The starting design is an antibody Fv that sits across several strands and a short loop of its target, bacterial 50S ribosomal protein L33. All structures and binding effects here are computed predictions, not experimental findings.

Target: MIEFYDVKSRSKVKVPEANIVKKKTTRKTKSGATQTRYQFVAEYNGMKLFKFINEETFNKATDIKEGK

Starting design: VH: QVQLVESGGGVVRPGRSLRLSCAASGFTFSSYAMNWVRQAPGKGLEWVAYIFKDGSTKYYRDSVKGRFTISRDDSKNTLYLQMNSLRTEDTAVYYCARDYNRYDSDGINHLKFDVWGLGTTVTVSS VL: DIVMTQSPLSLSVTPGEPASISCRSSQSVQFDEDMTFLDWYLQKPGHSPQLLIYLASRRASGVPDRFSGSGSGTEYTLKISRVEAEDVGVYYCMQLFEFPFTFGQGTKLEIK

The two are predicted to dock like this:
Amino acid sequence: MIEFYDVKSRSKVKVPEANIVKKKTTRKTKSGATQTRYQFVAEYNGMKLFKFINEETFNKATDIKEGK
Amino acid sequence: QVQLVESGGGVVRPGRSLRLSCAASGFTFSSYAMNWVRQAPGKGLEWVAYIFKDGSTKYYRDSVKGRFTISRDDSKNTLYLQMNSLRTEDTAVYYCARDYNRYDSDGINHLKFDVWGLGTTVTVSS
Amino acid sequence: DIVMTQSPLSLSVTPGEPASISCRSSQSVQFDEDMTFLDWYLQKPGHSPQLLIYLASRRASGVPDRFSGSGSGTEYTLKISRVEAEDVGVYYCMQLFEFPFTFGQGTKLEIK
Repeated sequence: MIEFYDVKSRSKVKVPEANIVKKKTTRKTKSGATQTRYQFVAEYNGMKLFKFINEETFNKATDIKEGK
Repeated sequence: QVQLVESGGGVVRPGRSLRLSCAASGFTFSSYAMNWVRQAPGKGLEWVAYIFKDGSTKYYRDSVKGRFTISRDDSKNTLYLQMNSLRTEDTAVYYCARDYNRYDSDGINHLKFDVWGLGTTVTVSS
Repeated sequence: DIVMTQSPLSLSVTPGEPASISCRSSQSVQFDEDMTFLDWYLQKPGHSPQLLIYLASRRASGVPDRFSGSGSGTEYTLKISRVEAEDVGVYYCMQLFEFPFTFGQGTKLEIK
């Protein structure tokens, strides 16, 4: 179970790992530097919820599928 | 142009009712949660009520629960506040506010009241 | 309910000088380091409130870069690096982390 914030009810909710994917997003900043962001994305009651994670957490989450 | 315009304020005696309207234009109204915020004369801001974009999820400050009802009609781009059993302490300017509530490309929830109406005045006095 | 406490409640500033307003919450308004649901609003005399800062530190569109927000947990600060005459009004912090949403008492900024 991983904790997410539900923006509809303004409360914390717990989502099973089976309903979570991990994502890696790369972008360029204004200075031209590369920024990499890692997140969990959950399906919860027909909505998508998002949570940032660090690279260590992303790499250790081997049982969580990587999404697009 | 994104705009919110409130109406329906007035002067009433305690125990009476008023219905406030907030007309939205310049954006897809059905995509946003909405709030009412009030300000008593010479006082600070006070949140009153919230309605999610699905129209059924609503929250109220305790002092108005059972007396006020927030609602929306997305076909008319209009937010409502039905105020029953009005009290002198309900005297205020009432604002509607758009609740911007979206994940952007960085995956962060952007929660903010980014558009406010002009306000409508409700006076409850004997 | 989360109580938001602003300090000072009134501030008189010489044009061109900095200003700083603090906001303390009775409990955390932060889900994690990236999701801090603390906004700052300005109400100019005779006007509706307008958004200045959201997510504790992000400037709203059209807000000058002399405005900055910072803080975490229960303590937040709005800074104006050089106050201008157009900055006069009442500043409010608000948490929108949990219902009921709550505002600080307001800080009135005036020009000396």

Numbering runs sequentially along each chain, and binder residues are marked VH or VL. VH CDR2 meets Lys8 in the target loop, while VH CDR3 covers target Val7, Phe50 and Phe52 and forms a salt bridge from VH Asp99 to target Arg10. Phenylalanines from VL CDR1 and CDR3 gather around target Tyr5 and Arg10.

The first candidate has tryptophan in place of VH Phe52, which lies against target Lys8. When this mutation is applied, binding is predicted to strengthen. The indole rests on the same lysine, and its broader face probably covers the long side chain better. This becomes the best design so far.

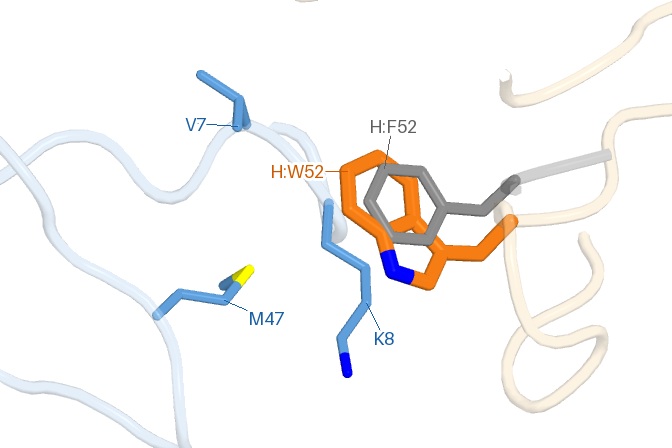
Tryptophan (orange) in place of VH Phe52 (gray), with target Val7, Lys8 and Met47 in blue. Each close-up shows one of several predicted models, with close polar atoms joined by dashes; the discussion ignores those that don't recur across predictions.

Next is glutamine in place of VL Leu96, whose backbone hydrogen-bonds to target Arg10. Carrying it, the binder is about unchanged in predicted binding relative to the best design so far. Glutamine adds a side-chain hydrogen bond to that arginine, while VH Thr57 loses touch with target Lys8. The new bond may only repay the cost of shedding water. Leucine stays.

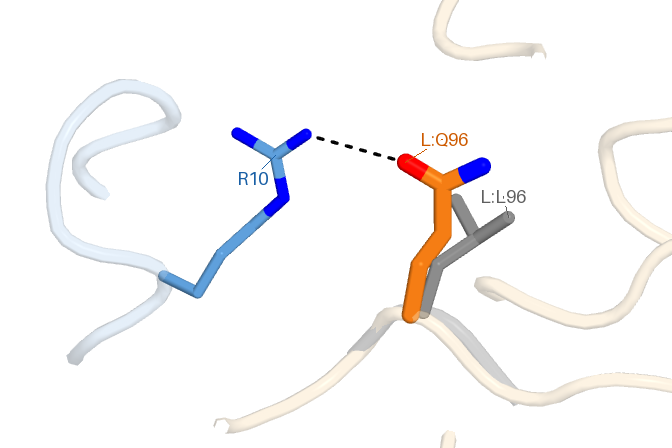
Glutamine in place of VL Leu96, beside target Arg10.

VH Leu111 touches target Val7 and Arg10. If you put tryptophan in its place, modelled binding stays put. The ring contacts the valine but not the arginine, so the extra bulk seems to buy no useful surface, and it is not kept.

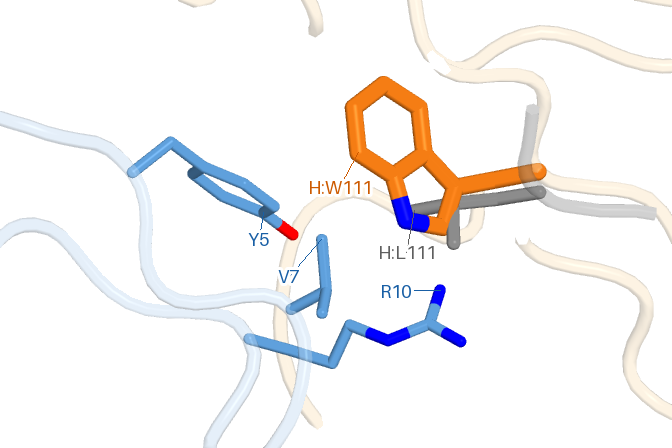
Tryptophan in place of VH Leu111, with target Tyr5, Val7 and Arg10.

Asparagine goes in place of VH Gly107, which only grazes target Gln39 and Phe52. The complex is expected to hold about as before. Asparagine hydrogen-bonds to target Gln39 and leans on Phe50, and other hydrogen bonds appear nearby, but contacts from VH Thr57 and VH Leu111 are lost. Gains and losses may cancel, and glycine remains.

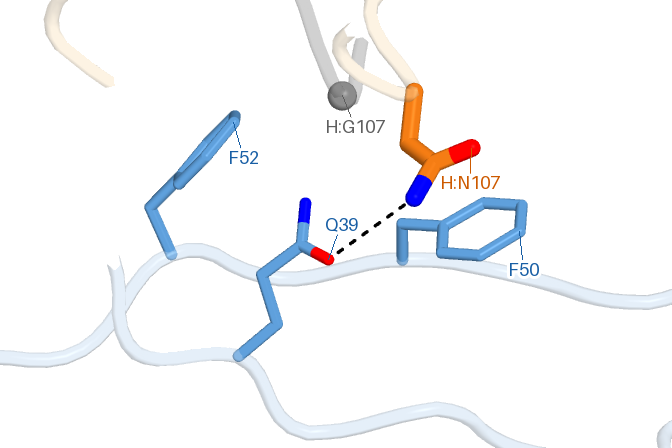
Asparagine in place of VH Gly107, with target Gln39, Phe50 and Phe52.

One candidate combines aspartate in place of VH Tyr50, which hydrogen-bonds to the backbone of target Lys8, with tyrosine in place of VL Asp32, which has no lasting contact. The pair makes predicted binding little different. The new aspartate gives up the backbone bond and just brushes target Arg10, while the new tyrosine lies along target Lys51 and hydrogen-bonds to it. One change may offset the other. Neither is kept.

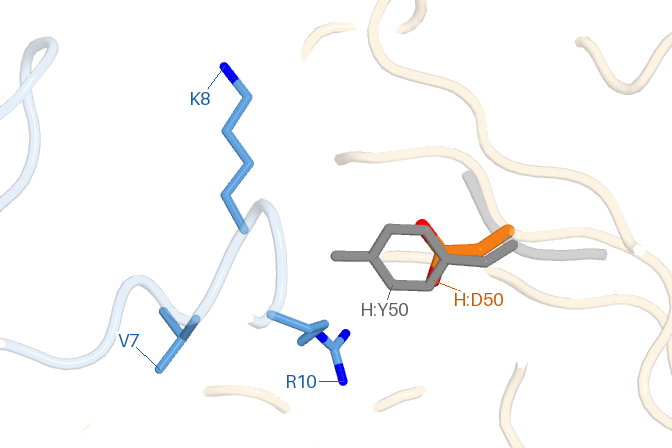
Aspartate in place of VH Tyr50, with target Val7, Lys8 and Arg10.

Another pair puts leucine in place of VH Tyr103 and glutamine in place of VL Phe101. In the best design so far, the tyrosine hydrogen-bonds to target Gln39 and touches Phe50, and the phenylalanine lies against target Arg10. When both mutations are applied, binding is expected to persist much as it is. Leucine retains the contact with target Phe50, and glutamine hydrogen-bonds to Arg10, which loses its bond to VL Leu96. Each seems a passable substitute, though their effects cannot be separated, and both are set aside.

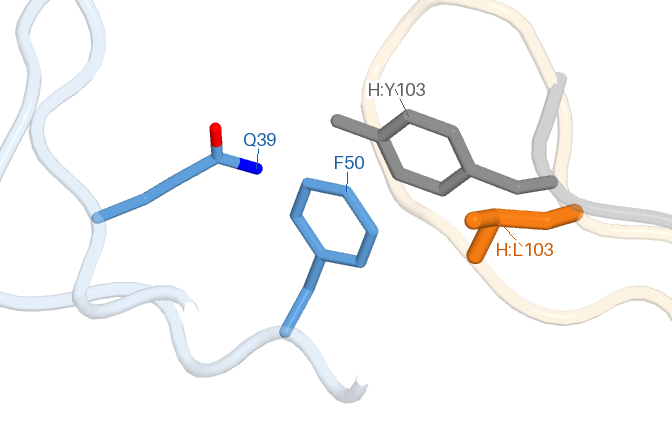
Leucine in place of VH Tyr103, with target Gln39 and Phe50.

Leucine in place of VH Asn109, which touches target Val7, comes together with threonine in place of VL Met35, which touches target Lys51. Carrying both, the binder is about unchanged in computed binding. Leucine reaches target Tyr5 as well as Val7, whereas the shorter threonine makes no stable contact. Added nonpolar packing at one site may balance its loss at the other. The pair is not adopted.

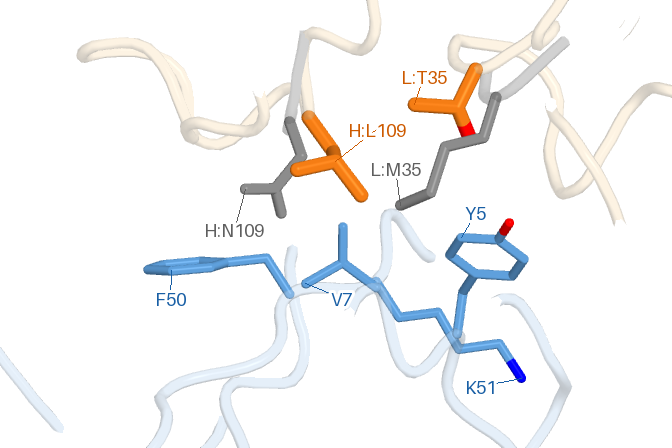
Leucine in place of VH Asn109 and threonine in place of VL Met35, with target Tyr5, Val7, Phe50 and Lys51.

VL Phe31 spreads over target Glu3, Phe4, Tyr5 and Lys12. If you put tyrosine in its place, predicted binding stays about level. Tyrosine gains a hydrogen bond to the backbone of target Tyr5 but lets go of Glu3 and Lys12, apparently an even trade. Phenylalanine stays.

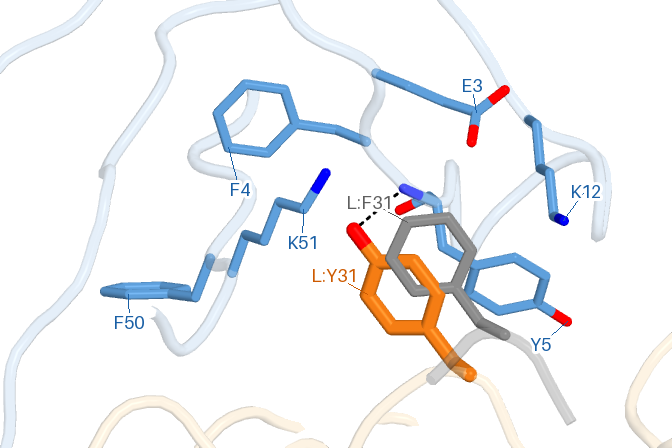
Tyrosine in place of VL Phe31, with target Glu3, Phe4, Tyr5 and Lys12 among the residues drawn.

Leucine goes in place of VL Asp34, which rests on target Phe52. With this mutation, the modelled complex is about as stable as before. Leucine meets the same ring, which suggests that a greasier side chain is not enough to improve this contact. It is not carried forward.

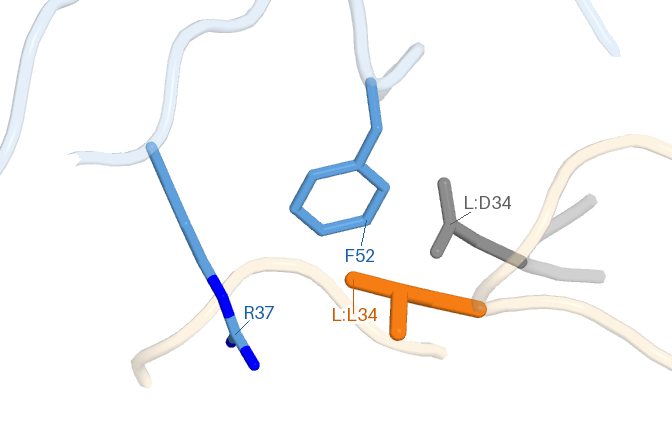
Leucine in place of VL Asp34, with target Arg37 and Phe52.

The next candidate has glutamine in place of VH Trp52, the ring against target Lys8. This makes predicted binding far weaker. Glutamine hardly reaches the lysine, and VH Tyr50, VH Thr57 and VH Tyr59 also lose their contacts with the target loop. With tryptophan ahead of phenylalanine and glutamine far behind tryptophan, a broad aromatic face probably seats this whole CDR. Tryptophan is retained.

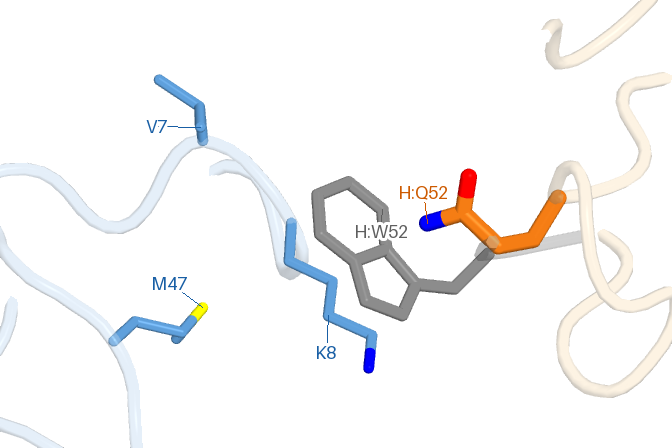
Glutamine in place of VH Trp52, with target Val7, Lys8 and Met47.

Phenylalanine goes in place of VL Asp32, which has no settled partner on the target. When this is applied, binding is predicted to weaken. The ring gains a contact with target Lys51 and nothing is lost, so the contacts do not explain the result. Aspartate stays.

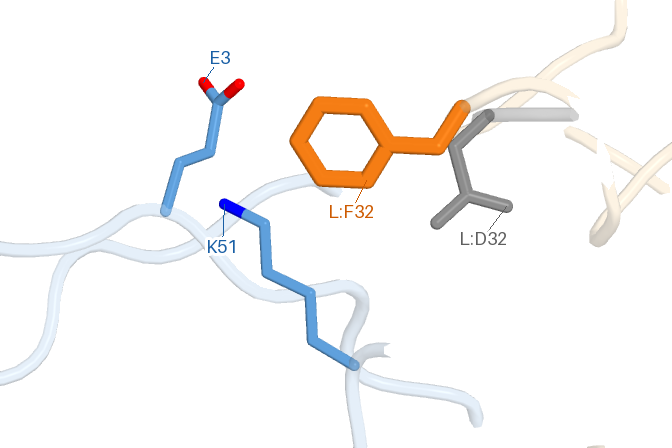
Phenylalanine in place of VL Asp32, with target Glu3 and Lys51.

Leucine in place of VH Asn109, next to target Val7, now comes alone. Carrying it, the binder is improved in predicted binding over the best design so far. Leucine again spans target Tyr5 and Val7, while VH Trp52 extends to target Val7 and VH Tyr103 to target Leu49. VH Leu111 and VL Leu96 each lose a contact. A nonpolar side chain likely suits this hydrophobic patch better than an amide, and the comparison suggests that threonine at VL 35 cancels the benefit in the earlier pair. The leucine is carried forward with VH Trp52.

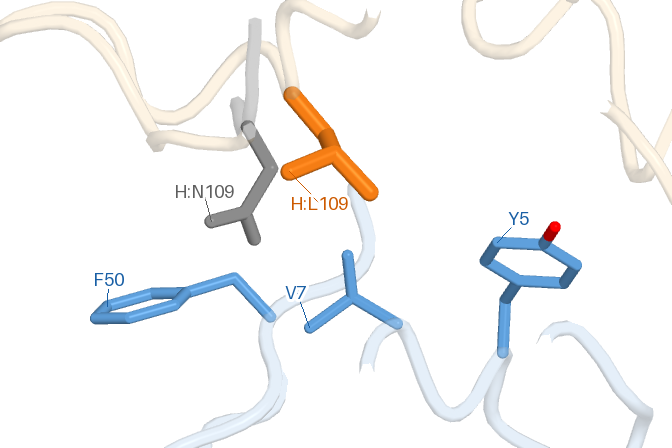
Leucine in place of VH Asn109, with target Tyr5, Val7 and Phe50.

Two neighbours change together: proline in place of VL Asp34, which touches target Phe52, and serine in place of VL Met35, which now only skims target Tyr5 and Phe50. Owing to the pair, the modelled complex strengthens. Proline keeps the contact with target Phe52, and serine finds no steady partner. VL Asp32 now lies against target Phe52 and hydrogen-bonds to its backbone, while VL Phe31 exchanges target Glu3 and Lys12 for Lys51. The loop may be settling into a better-fitting shape, though neither mutation can be credited alone. Both join the best design so far.

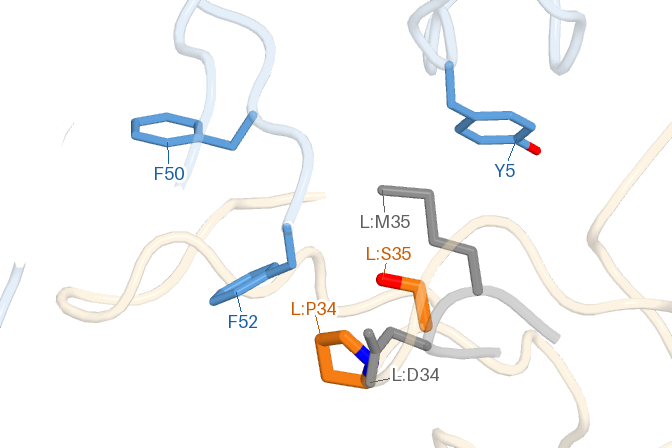
Proline in place of VL Asp34 and serine in place of VL Met35, with target Tyr5, Phe50 and Phe52.

VL Phe101 sits against target Arg10. If you put aspartate in its place, computed binding stays roughly where it is. A salt bridge to the arginine forms, but VH Tyr103 loses its contact with target Leu49 and its bond to the Phe50 backbone. Since the arginine already pairs with VH Asp99, a second acid may add little. Phenylalanine remains.

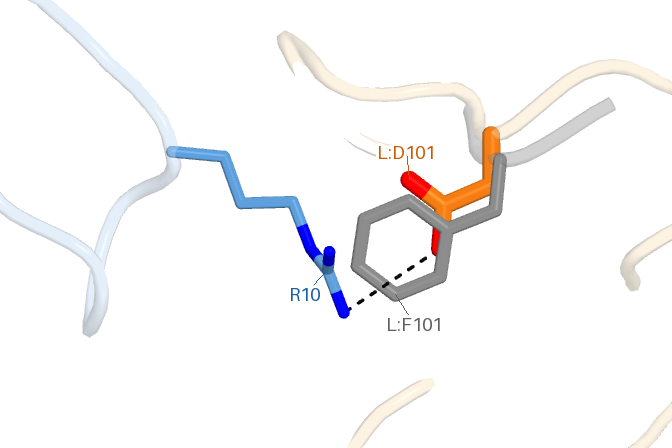
Aspartate in place of VL Phe101, beside target Arg10.

Glycine in place of VL Pro34, which leans on target Phe52, makes predicted binding weaker. Glycine loses a contact that aspartate, leucine and proline all provide, and it probably loosens the loop too. Proline is kept.

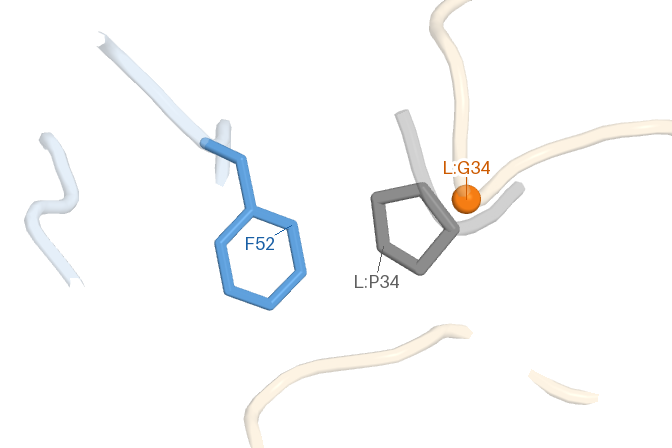
Glycine in place of VL Pro34, beside target Phe52.

Valine goes in place of VH Ile108, another neighbour of target Phe52. When this is applied, binding is expected to remain about the same. Valine still reaches the ring, so the extra carbon of isoleucine seems dispensable. The best design so far keeps isoleucine.

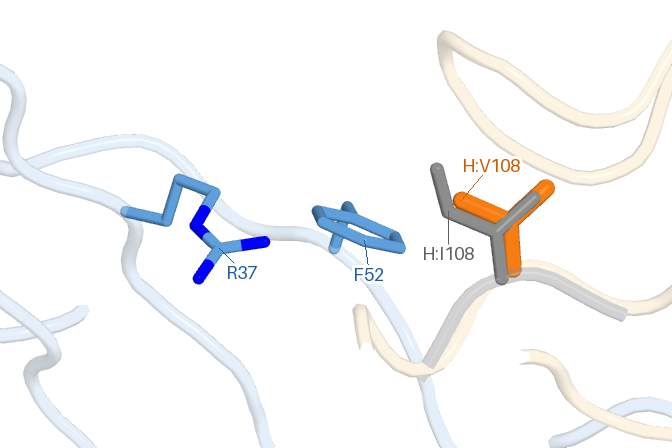
Valine in place of VH Ile108, with target Arg37 and Phe52.

Tryptophan goes in place of VH Tyr103, which now touches target Leu49 and Phe50 and hydrogen-bonds to the Phe50 backbone. Carrying it, the binder is greatly impaired in predicted binding. The indole touches both residues and target Val7, but the hydrogen bond is gone. That loss may not be the whole reason, since leucine also lacks the bond and is tolerated in an earlier pair. The larger ring may fit poorly against this strand. Tyrosine stays.

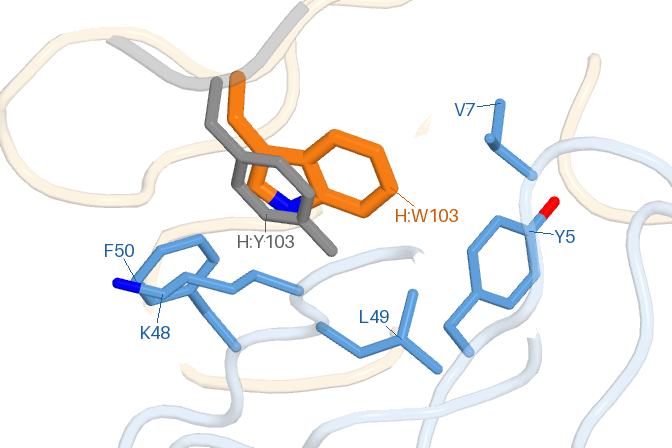
Tryptophan in place of VH Tyr103, with target Tyr5, Val7, Lys48, Leu49 and Phe50.

VL Phe97 lies against target Tyr5 and hydrogen-bonds to it through its own backbone. If you put leucine in its place, predicted binding goes down. Both contacts survive, so the difference may lie in their quality, with a flat ring matching the tyrosine better than a branched chain. Phenylalanine is retained.

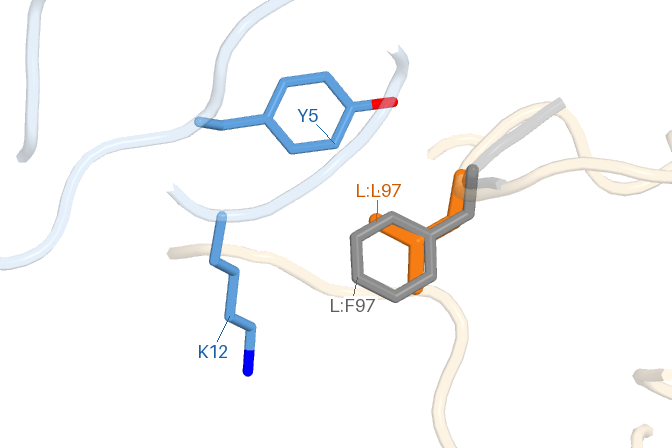
Leucine in place of VL Phe97, with target Tyr5 and Lys12.

The best design overall carries VH Trp52, VH Leu109, VL Pro34 and VL Ser35. It is predicted to bind far better than the starting design, and its interface is modelled with confidence.

Final design: VH: QVQLVESGGGVVRPGRSLRLSCAASGFTFSSYAMNWVRQAPGKGLEWVAYIWKDGSTKYYRDSVKGRFTISRDDSKNTLYLQMNSLRTEDTAVYYCARDYNRYDSDGILHLKFDVWGLGTTVTVSS VL: DIVMTQSPLSLSVTPGEPASISCRSSQSVQFDEPSTFLDWYLQKPGHSPQLLIYLASRRASGVPDRFSGSGSGTEYTLKISRVEAEDVGVYYCMQLFEFPFTFGQGTKLEIK

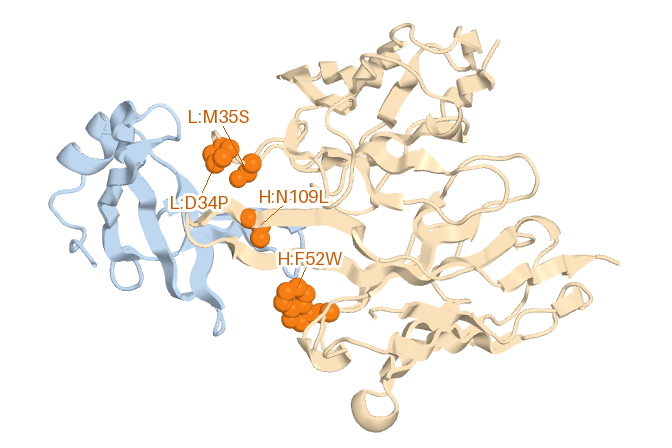
The whole final complex, with the target pale blue, the binder pale orange and the side chains that differ from the start as orange spheres.

Against this target, the predictions favor well-fitted aromatic and nonpolar side chains: a broad ring at VH 52 over target Val7 and Lys8, leucine at VH 109 across target Tyr5 and Val7, and phenylalanine at VL 97 against target Tyr5. Tyrosine suits VH 103, where it meets both the side chain and the backbone of target Phe50. Around target Phe52, they favor VL Pro34 together with VL Ser35, with aspartate kept at VL 32 and either isoleucine or valine at VH 108. Target Arg10 is held by VH Asp99, VH Leu111, VL Phe99 and VL Phe101, and offering it further polar partners brings no clear predicted gain.

The predictions disfavor glutamine at VH 52 and tryptophan at VH 103 most strongly, followed by phenylalanine at VL 32, glycine at VL 34 and leucine at VL 97. An added hydrogen bond, salt bridge or larger side chain is not enough by itself to raise predicted binding.